Nanobody variants against a DJ-1/PfpI domain-containing protein

The target is a DJ-1/PfpI domain-containing protein from Gammaproteobacteria: MFIKNDGLSIIDDFQNRINNTIPVSQVNIADYDAIFYPGGFGLLSDLNTNEDFAKLAATHYENGGILAAVCHGPAGLLPVKLSSGEPLLASKSVTAFTREEEIDYGTIDDIPFLLEESLARNAAKYTKVQPWQVFVIEDDRVITGQNPASAHAVGEAIIKWLTV

The starting nanobody, numbered sequentially along its chain: QVQLVETGGGLVQPGGSLRLSCTASGFPIFYLNMNWVRQAPGKGLEWLSSIIWFFGLTGYADSVKGRFTISRDNAKNTLYLQMNSLQPDDTAVYFCAKEKGPYFDRRFAYWGQGTQVTVSS

This is the structural model for those sequences.
């Protein structure tokens, strides 16, 4: 999801994006201030292997953009490599949907990999709180929220960074 | 694990309105992608509307857009469908449904027993 800071509420922008999708190949990333990965475990299958989107996100981030993610959305950050060749997450503190929350949601046996373990290995730091509690980490324009309950707080953090 | 119970169906005249309710137990609907579907006599399932956990965003089938409104009350763990301008071809059994996951379109894993809506003079 691509976000432009044009004075509209972030909720109105999200609804408009759902209604008016465009192909990734048609995105001019210079037109957007933030990328928000909304989660869902379809992201685990598609986004973590999409090299073109990972390059788009790296360019966006290095141009001063915000990368935000919630729930399963942090999986989309795993393939992101900066122009130096270093993985984005190697220097970042993050959170994401936990093993316990996968079990409670009923998806632990359906996911292609356990996101908590992948982030623990690939990010500088992975932290979590108890299931279904609001938890957001902000680290140098990388904003991650643990679960669906954290989505609003991630949205507020995006707005905060956009108004700096 | 989640249980869904639909209520609010009945007989209504063409042009009339009904509000359907779906009470969930076993898991908070706030964290789920929830749907309304219907099955007319002798037909397959037709998706009508969704409300998803991500900021409560909504979607509608073209056949009901502008006439039906999906909503939820997270404190009551209840999903709603407000149906206006009902026509005879809206006659069906209406179900609320939970998607198994977001991956495979609107392939539903759980639904209730349904509630009958009949639009007739």
């Amino acid at each position: 999801m691509f976000i432009k800071n044009d004075g509209l509420s972030i909720i109105d922008d999200f609804q408009n994006r759902i209604n008016n999708t465009i192909p990734v190949s048609q995105v001019n990333i210079a037109d957007y201030d933030a990328i928000f990965y909304p989660g869902g475990f379809g992201l685990l299958s598609d986004l973590n292997t999409n090299e073109d989107f990972a390059k788009l996100a790296a360019t966006h981030y290095e141009n001063g953009g915000i990368l935000a993610a919630v729930c399963h959305g942090p999986a989309g950050l795993l393939p992101v490599k900066l122009s130096s060749g270093e993985p984005l997450l190697a220097s970042k503190s993050v959170t994401a949907f936990t093993r316990e929350e996968e079990i409670d949601y009923g998806t632990i046996d359906d996911i292609p990999f356990l996101l908590e373990e992948s982030l623990a290995r690939n990010a500088a730091k992975y932290t979590k709180v108890q299931p279904w509690q609001v938890f957001v980490i902000e680290d140098d324009r990388v904003i991650t929220g643990q679960n669906p309950a954290s989505a609003h707080a991630v949205g507020e953090a995006i707005i905060k960074w956009l108004t700096v | 694990q989640v249980q869904l119970v639909e209520t609010g169906g009945g007989l209504v005249q063409p042009g009339g309105s009904l509000r359907l309710s779906c009470t969930a137990s076993g898991f908070p609907i706030f964290y789920l992608n929830m749907n309304w579907v219907r099955q007319a006599p002798g037909k397959g399932l037709e998706w009508l509307s969704s409300i998803i956990w991500f900021f409560g965003l909504t979607g509608y089938a073209d056949s009901v857009k502008g006439r039906f409104t999906i909503s939820r009350d997270n404190a009551k763990n209840t999903l709603y469908l407000q149906m206006n301008s009902l026509q005879p071809d809206d006659t069906a059994v209406y179900f609320c449904a939970k998607e198994k996951g977001p991956y495979f379109d609107r392939r539903f894993a759980y639904w209730g027993q349904g509630t009958q809506v009949t639009v007739s003079s």

All structures and changes in binding described here are computed predictions, not measurements.

1. What does F54->R do in the binder's CDR2? The variant scores far below the starting design, which serves as the baseline. Binder F54 lies against target M1, F14, F36, P38 and V70, and with arginine there the nanobody cannot be placed reliably. Burying a charge among these nonpolar residues is probably too costly.

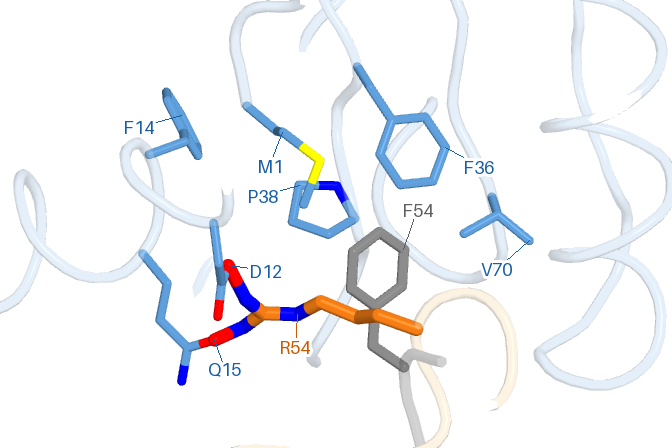
F54->R, with the old side chain gray, the new one orange and target residues including M1, F14, F36 and V70 blue. Here and below, any dashes link polar atoms that lie close in one sampled model; the discussion ignores those that don't recur across predictions.

2. How does Y103->F in CDR3 fare? It is far inferior by the score. Binder Y103 rests on target F41 and G42, and removing its hydroxyl leaves the binding position uncertain. The tyrosine has no modelled hydrogen bond to the target, so its contacts do not explain the drop.

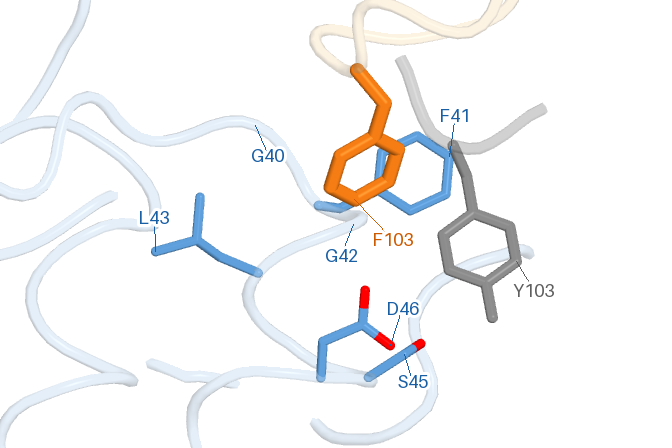
Y103->F, overlaid on the earlier pose near target G40, F41 and G42.

3. What happens with Y31->K + F54->E + F55->W, across CDR1 and CDR2? This variant scores far below the baseline and yields no dependable complex. In the baseline, binder Y31 makes a backbone hydrogen bond to target Y105 and touches W132 and A149, while binder F55 meets target I11, F14, F36, A151 and H152. A charge in the nonpolar site around binder F54 is a plausible cause, but no swap is isolated.

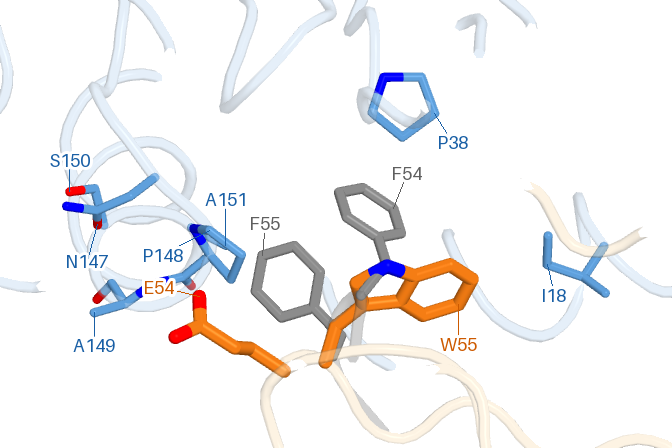
F55->W and F54->E, overlaid on the earlier pose near target I18, P38, P148 and A151.

4. What about L32->S + P102->F + Y103->F, in CDR1 and CDR3? By the score it is far inferior, and its placement is unresolved. In the baseline, binder L32 leans on target Y105, and binder P102 only grazes target G40 and F41. Serine offers less nonpolar surface and F102 adds bulk, but Y103->F alone already causes a large drop in this background, so their effects are unknown.

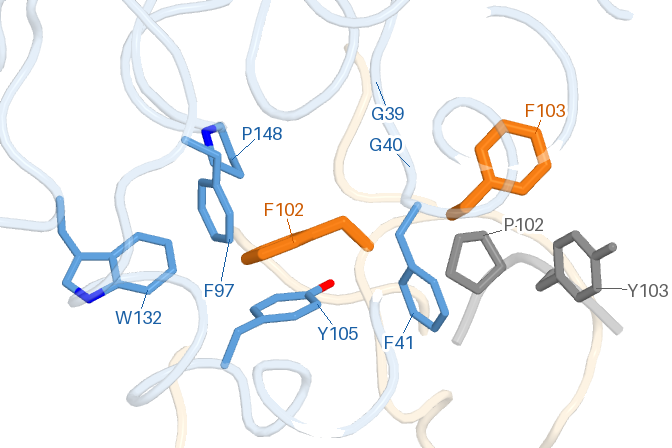
P102->F and Y103->F, overlaid on the earlier pose near target G40, F41, F97 and Y105.

5. Where does F27->M in CDR1 rank? It scores about level with the baseline and is not carried forward. Methionine touches target Y105 and W132 just as phenylalanine does, suggesting that a flexible nonpolar chain can stand in for the ring. Elsewhere, gains such as binder K100 against target D110 accompany losses such as binder T58's backbone hydrogen bond to target Q15.

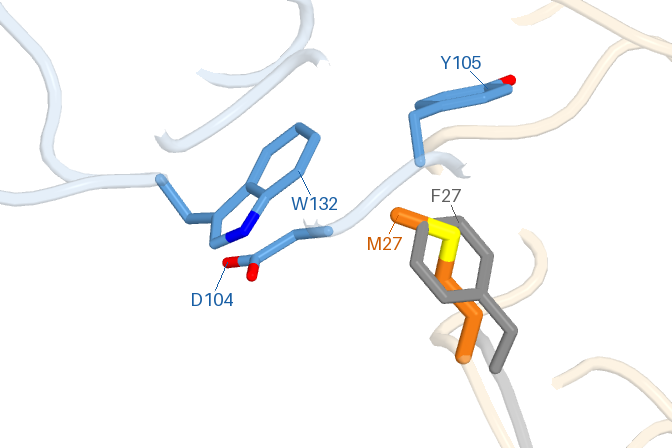
F27->M beside target D104, Y105 and W132.

6. What comes of W53->V in CDR2? The variant scores far below the baseline. Binder W53 spreads its rings across target P38, G39, V70, C71 and P148, whereas the valine variant has no trustworthy position on the target. Valine is also hydrophobic, but probably too small to span this surface.

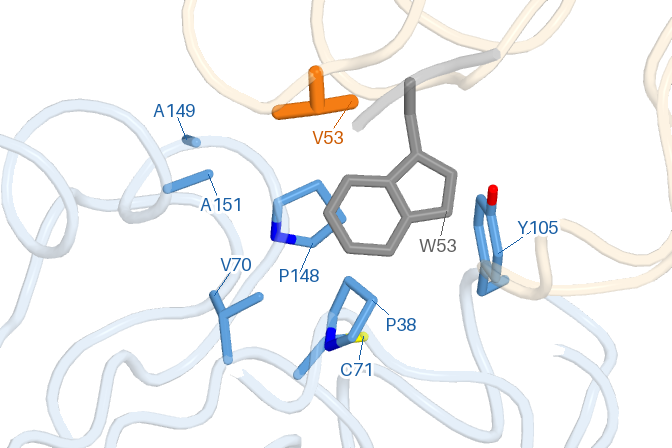
W53->V with target P38, V70, C71 and P148.

7. How does F27->I in CDR1 compare? It is far inferior by the score. No reliable complex emerges to show whether isoleucine reaches target Y105 and W132. Since methionine is tolerated here, shape may matter more than aromaticity: isoleucine is shorter and branches next to the backbone.

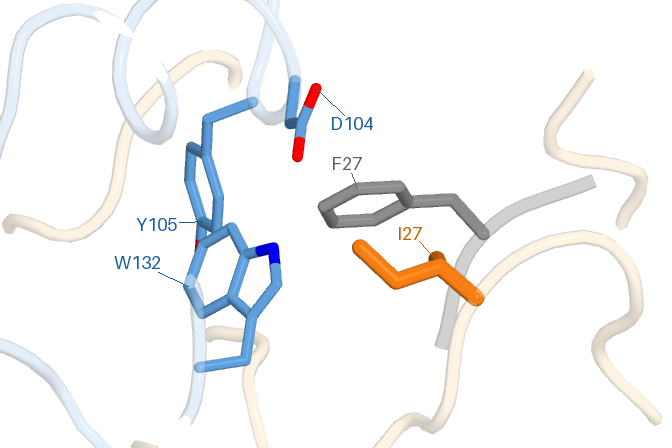
F27->I beside target D104, Y105 and W132.

8. What does A109->D do in CDR3? It scores above the baseline and takes its place. Neither alanine nor aspartate makes a lasting contact with the target. However, binder Y103 trades target G42 for H72 and T107, and binder F104 picks up target P38. The aspartate may act indirectly, by changing how CDR3 sits.

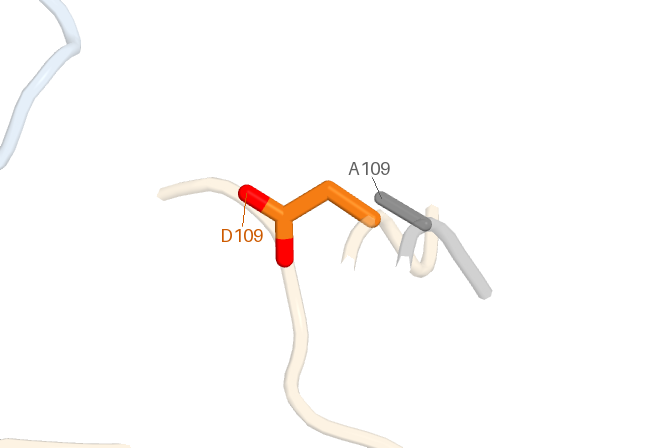
A109->D, with no target residue near enough to draw.

9. What follows from Y31->R in CDR1? This variant scores far below the new baseline. Binder Y31 lies against target W132, P148 and A149, besides its backbone hydrogen bond to target Y105. With arginine, the arrangement of the complex becomes uncertain. Arginine could in principle keep a backbone bond, so exchanging the ring for a flexible, charged chain is the likelier problem.

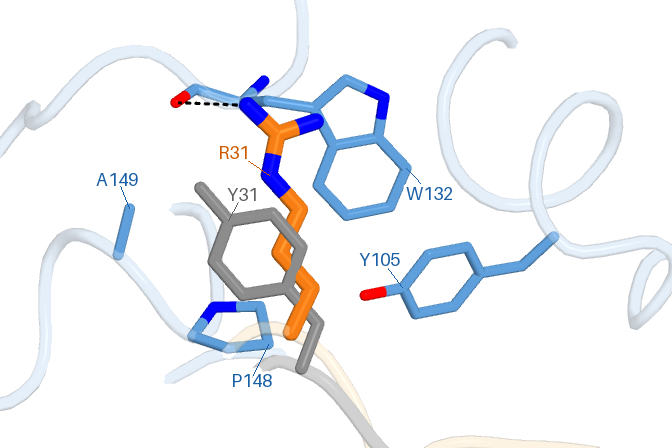
Y31->R with target Y105, W132, P148 and A149.

10. How does F30->E + I52->L + Y103->F fare, with a swap in each CDR? It is superior by the score, and all three swaps enter the baseline. Binder positions 30 and 52 have no persistent target contact before or after. Binder F103 keeps the tyrosine's contacts with target G40, H72 and T107, though not F41. The contrast with variant 2 suggests that the effect of Y103->F depends on the surrounding sequence, but the contacts do not explain the gain or single out a swap.

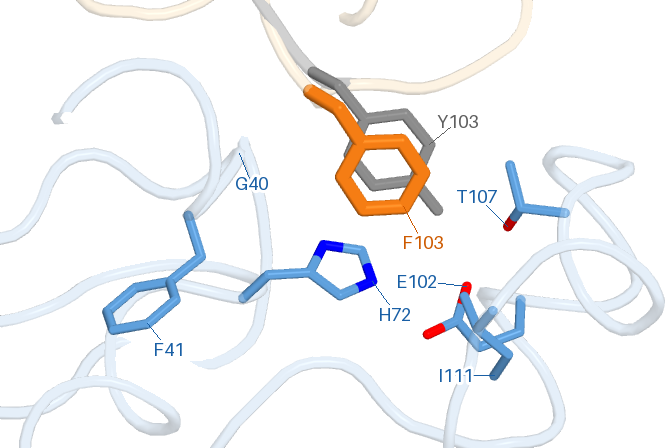
Y103->F with target G40, F41, H72 and T107.

11. What happens with W53->Y + F54->I + P102->I, in CDR2 and CDR3? The variant scores far below the baseline. Binder Y53 forms a hydrogen bond to the backbone of target P38 and keeps P148, but loses V70 and C71. Binder I54 retains only target F36. Binder P102 by now sits against target C71, H72 and Y105, and isoleucine exchanges H72 for G40. Thinner packing by CDR2 is a reasonable explanation, though all three swaps may contribute.

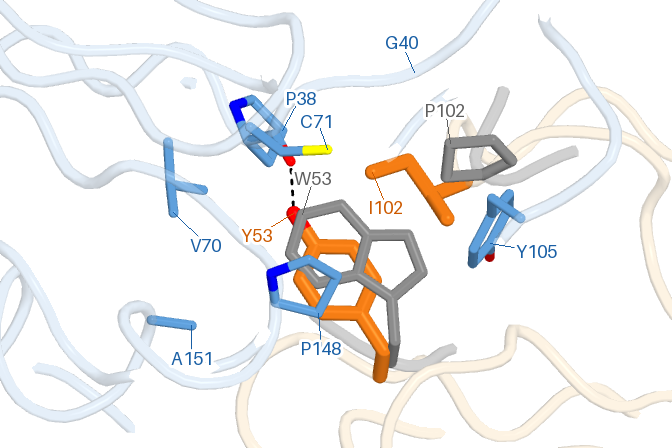
W53->Y and P102->I with target P38, G40, C71, Y105 and P148.

12. Where does the CDR3 pair P102->F + R106->G rank? It is inferior to the baseline by the score. Binder F102 keeps the proline's partners and adds target F97 and P148, while binder F103 loses target H72. Binder position 106 makes no regular contact either way. Removing a proline and adding a glycine could loosen the loop enough to outweigh the extra packing.

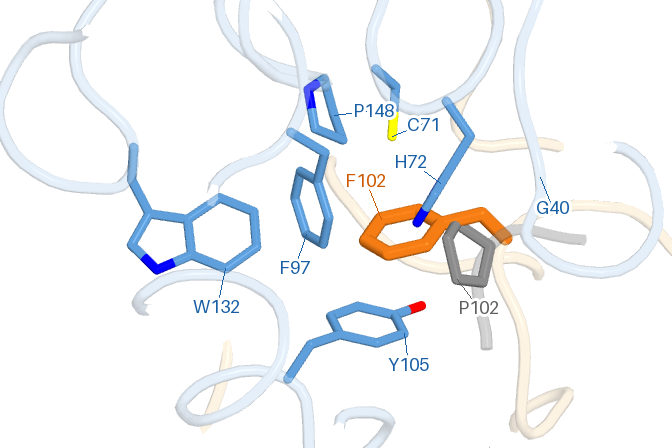
P102->F with target C71, H72, F97, Y105 and P148.

13. What about F54->A + F55->Y + K100->L, in CDR2 and CDR3? It scores far below the baseline, with no clear binding position. Alanine removes the binder ring that fits against target F14, F36 and V70, and tyrosine brings a hydroxyl to a largely nonpolar site. Leucine cannot form the salt bridge that binder K100 now makes with target D110. Any of these could be costly.

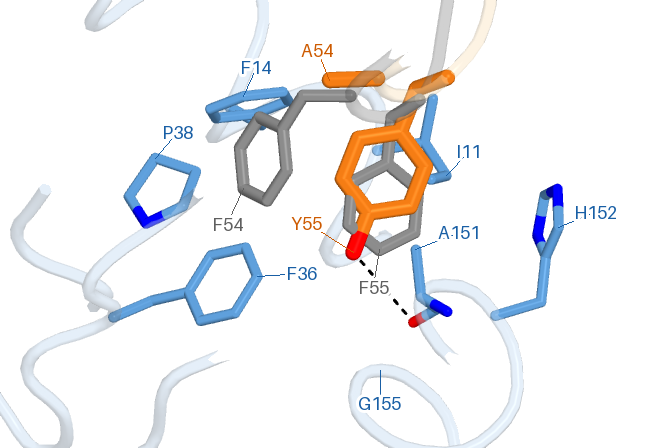
F55->Y and F54->A with target I11, F14, F36, P38 and H152.

14. What comes of Y31->F + N33->E + L57->F, in CDR1 and CDR2? The variant scores below the baseline. Binder F31 preserves the tyrosine's contacts, backbone hydrogen bond included, while binder E33 loses the asparagine's light brush with target Y105. Binder L57 fits against target F14, Q15 and I18, but F57 touches only M1. CDR3 also sheds some packing against target C71, H72 and D110. The contacts point toward position 57 more than 31, without proving it.

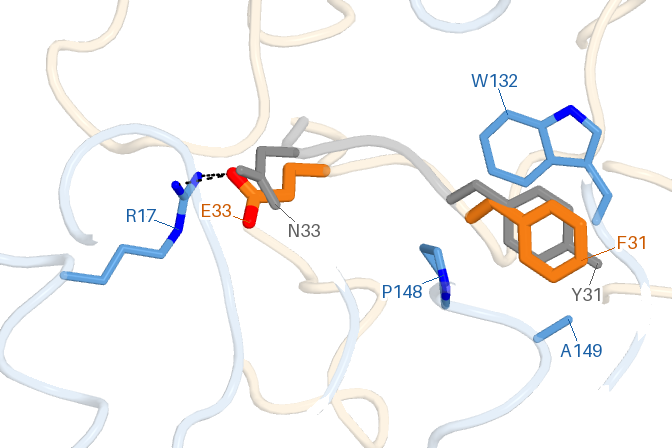
Y31->F and N33->E with target R17, W132, P148 and A149.

15. How does T58->H + R107->I, in CDR2 and CDR3, compare? It scores above the baseline, and both swaps are carried forward. Binder H58 keeps the backbone hydrogen bond to target Q15 but gives up threonine's additional bond to that residue. Binder position 107 has no stable target contact in either form, and binder W53 loses target P38. These changes do not account for the gain, which could come from either swap or both.

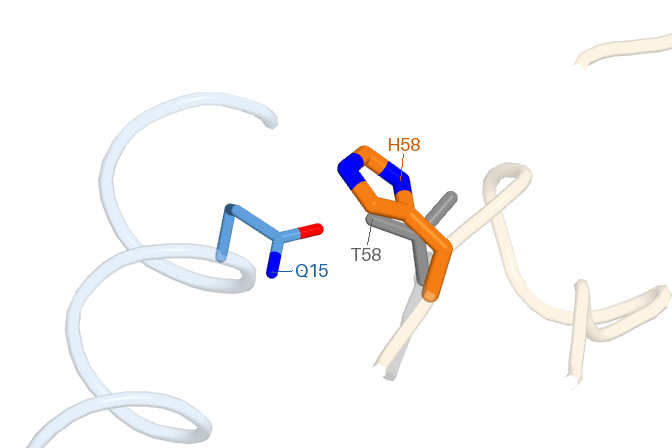
T58->H beside target Q15.

16. What does F54->L + F103->I do in CDR2 and CDR3? By the score it is far inferior to the new baseline. Binder L54 holds only target F36 and P38. Binder F103 by now reaches target G40, F41, L44, H72, T107 and I111, of which isoleucine keeps just G40. The neighboring binder residues F55 and F104 lose contacts too. Smaller aliphatic side chains appear unable to fill the space these rings occupy.

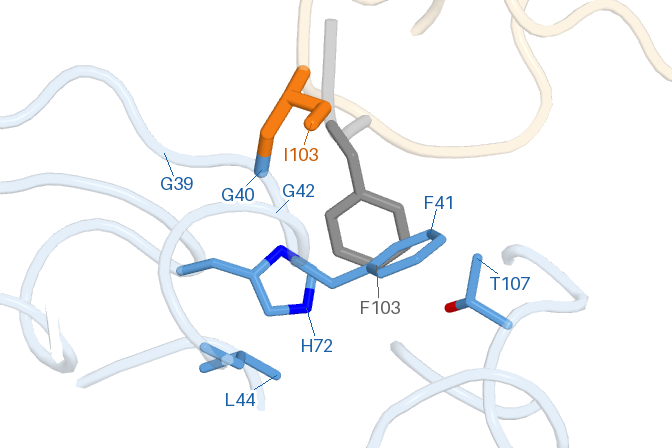
F103->I with target G40, F41, L44, H72 and T107.

17. What follows from W53->Y + L57->N, both in CDR2? The variant scores far below the baseline. Binder Y53 again hydrogen-bonds to the backbone of target P38, gaining A151 but losing C71. The polar binder N57 leaves target F14, Q15 and I18 and merely skims M1. The nanobody shifts, and its F54 and F55 give up some hydrophobic partners. The added hydrogen bond seems not to make up for the lost packing.

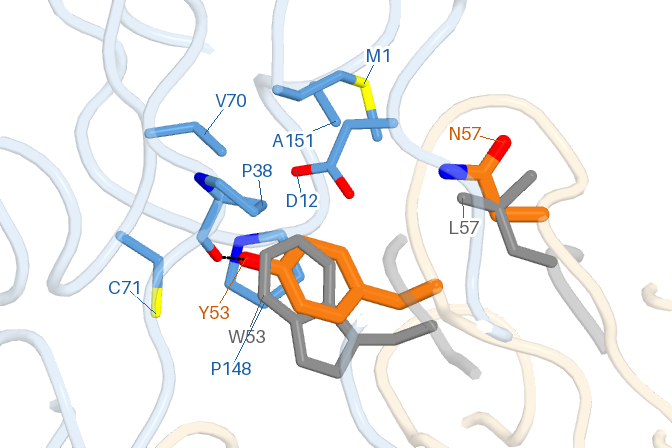
W53->Y and L57->N with target M1, P38, V70, P148 and A151.

18. How does P102->I in CDR3 fare alone? It is far inferior by the score. Binder I102 keeps target C71, H72 and Y105 and adds G39 and G40, but the adjacent binder F103 loses target F41, H72 and T107. As in variant 12, a larger residue gains contacts while its neighbor loses some. Proline probably holds the loop in a shape that seats F103.

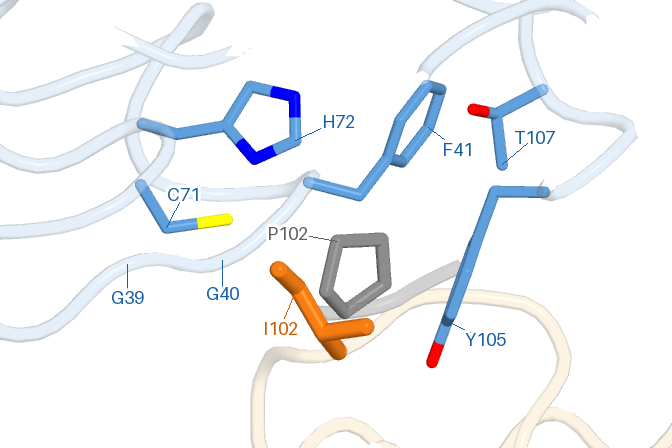
P102->I with target G39, G40, C71, H72 and Y105.

The best design overall is variant 15, which carries F30->E + I52->L + T58->H + Y103->F + R107->I + A109->D. It scores far above the start, and its interface is predicted with confidence.

Its sequence is: QVQLVETGGGLVQPGGSLRLSCTASGFPIEYLNMNWVRQAPGKGLEWLSSILWFFGLHGYADSVKGRFTISRDNAKNTLYLQMNSLQPDDTAVYFCAKEKGPFFDRIFDYWGQGTQVTVSS

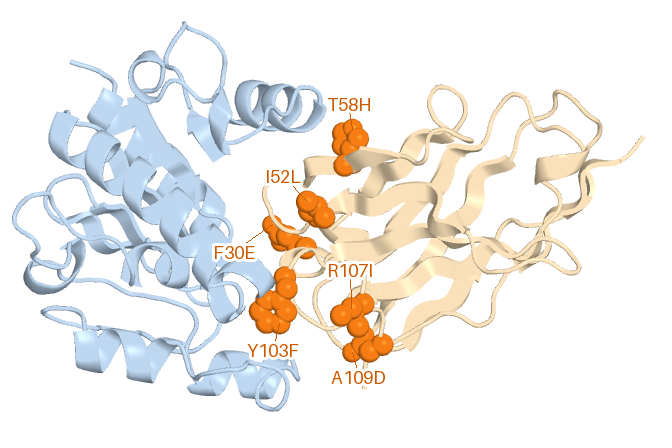
The whole final complex, with the target pale blue, the binder pale orange and side chains that differ from the start as orange spheres.

What does this target want from a binder? The predictions favor large hydrophobic side chains in CDR2. Binder W53 covers target V70, C71 and P148, binder F54 and F55 fill the nonpolar patch around target F14 and F36, and binder L57 lies along the target helix bearing F14, Q15 and I18. Binder position 58 adds a backbone hydrogen bond to target Q15. In CDR1, they favor a ring at 31 and phenylalanine or methionine at 27, both against target W132, with binder L32 on target Y105.

In CDR3, they favor binder K100 paired with target D110, proline at 102, a ring at 103 between target F41, H72 and T107, and binder F104 on target P38 and G39. Aspartate at binder 109 improves predicted binding without steady contact of its own.

The predictions argue against charges at binder 31 or 54, isoleucine at 27, valine at 53 and bulkier replacements for P102. Smaller side chains at 54 or 103, tyrosine at 53 and replacements for L57 also look unfavorable, though that evidence comes only from combined swaps.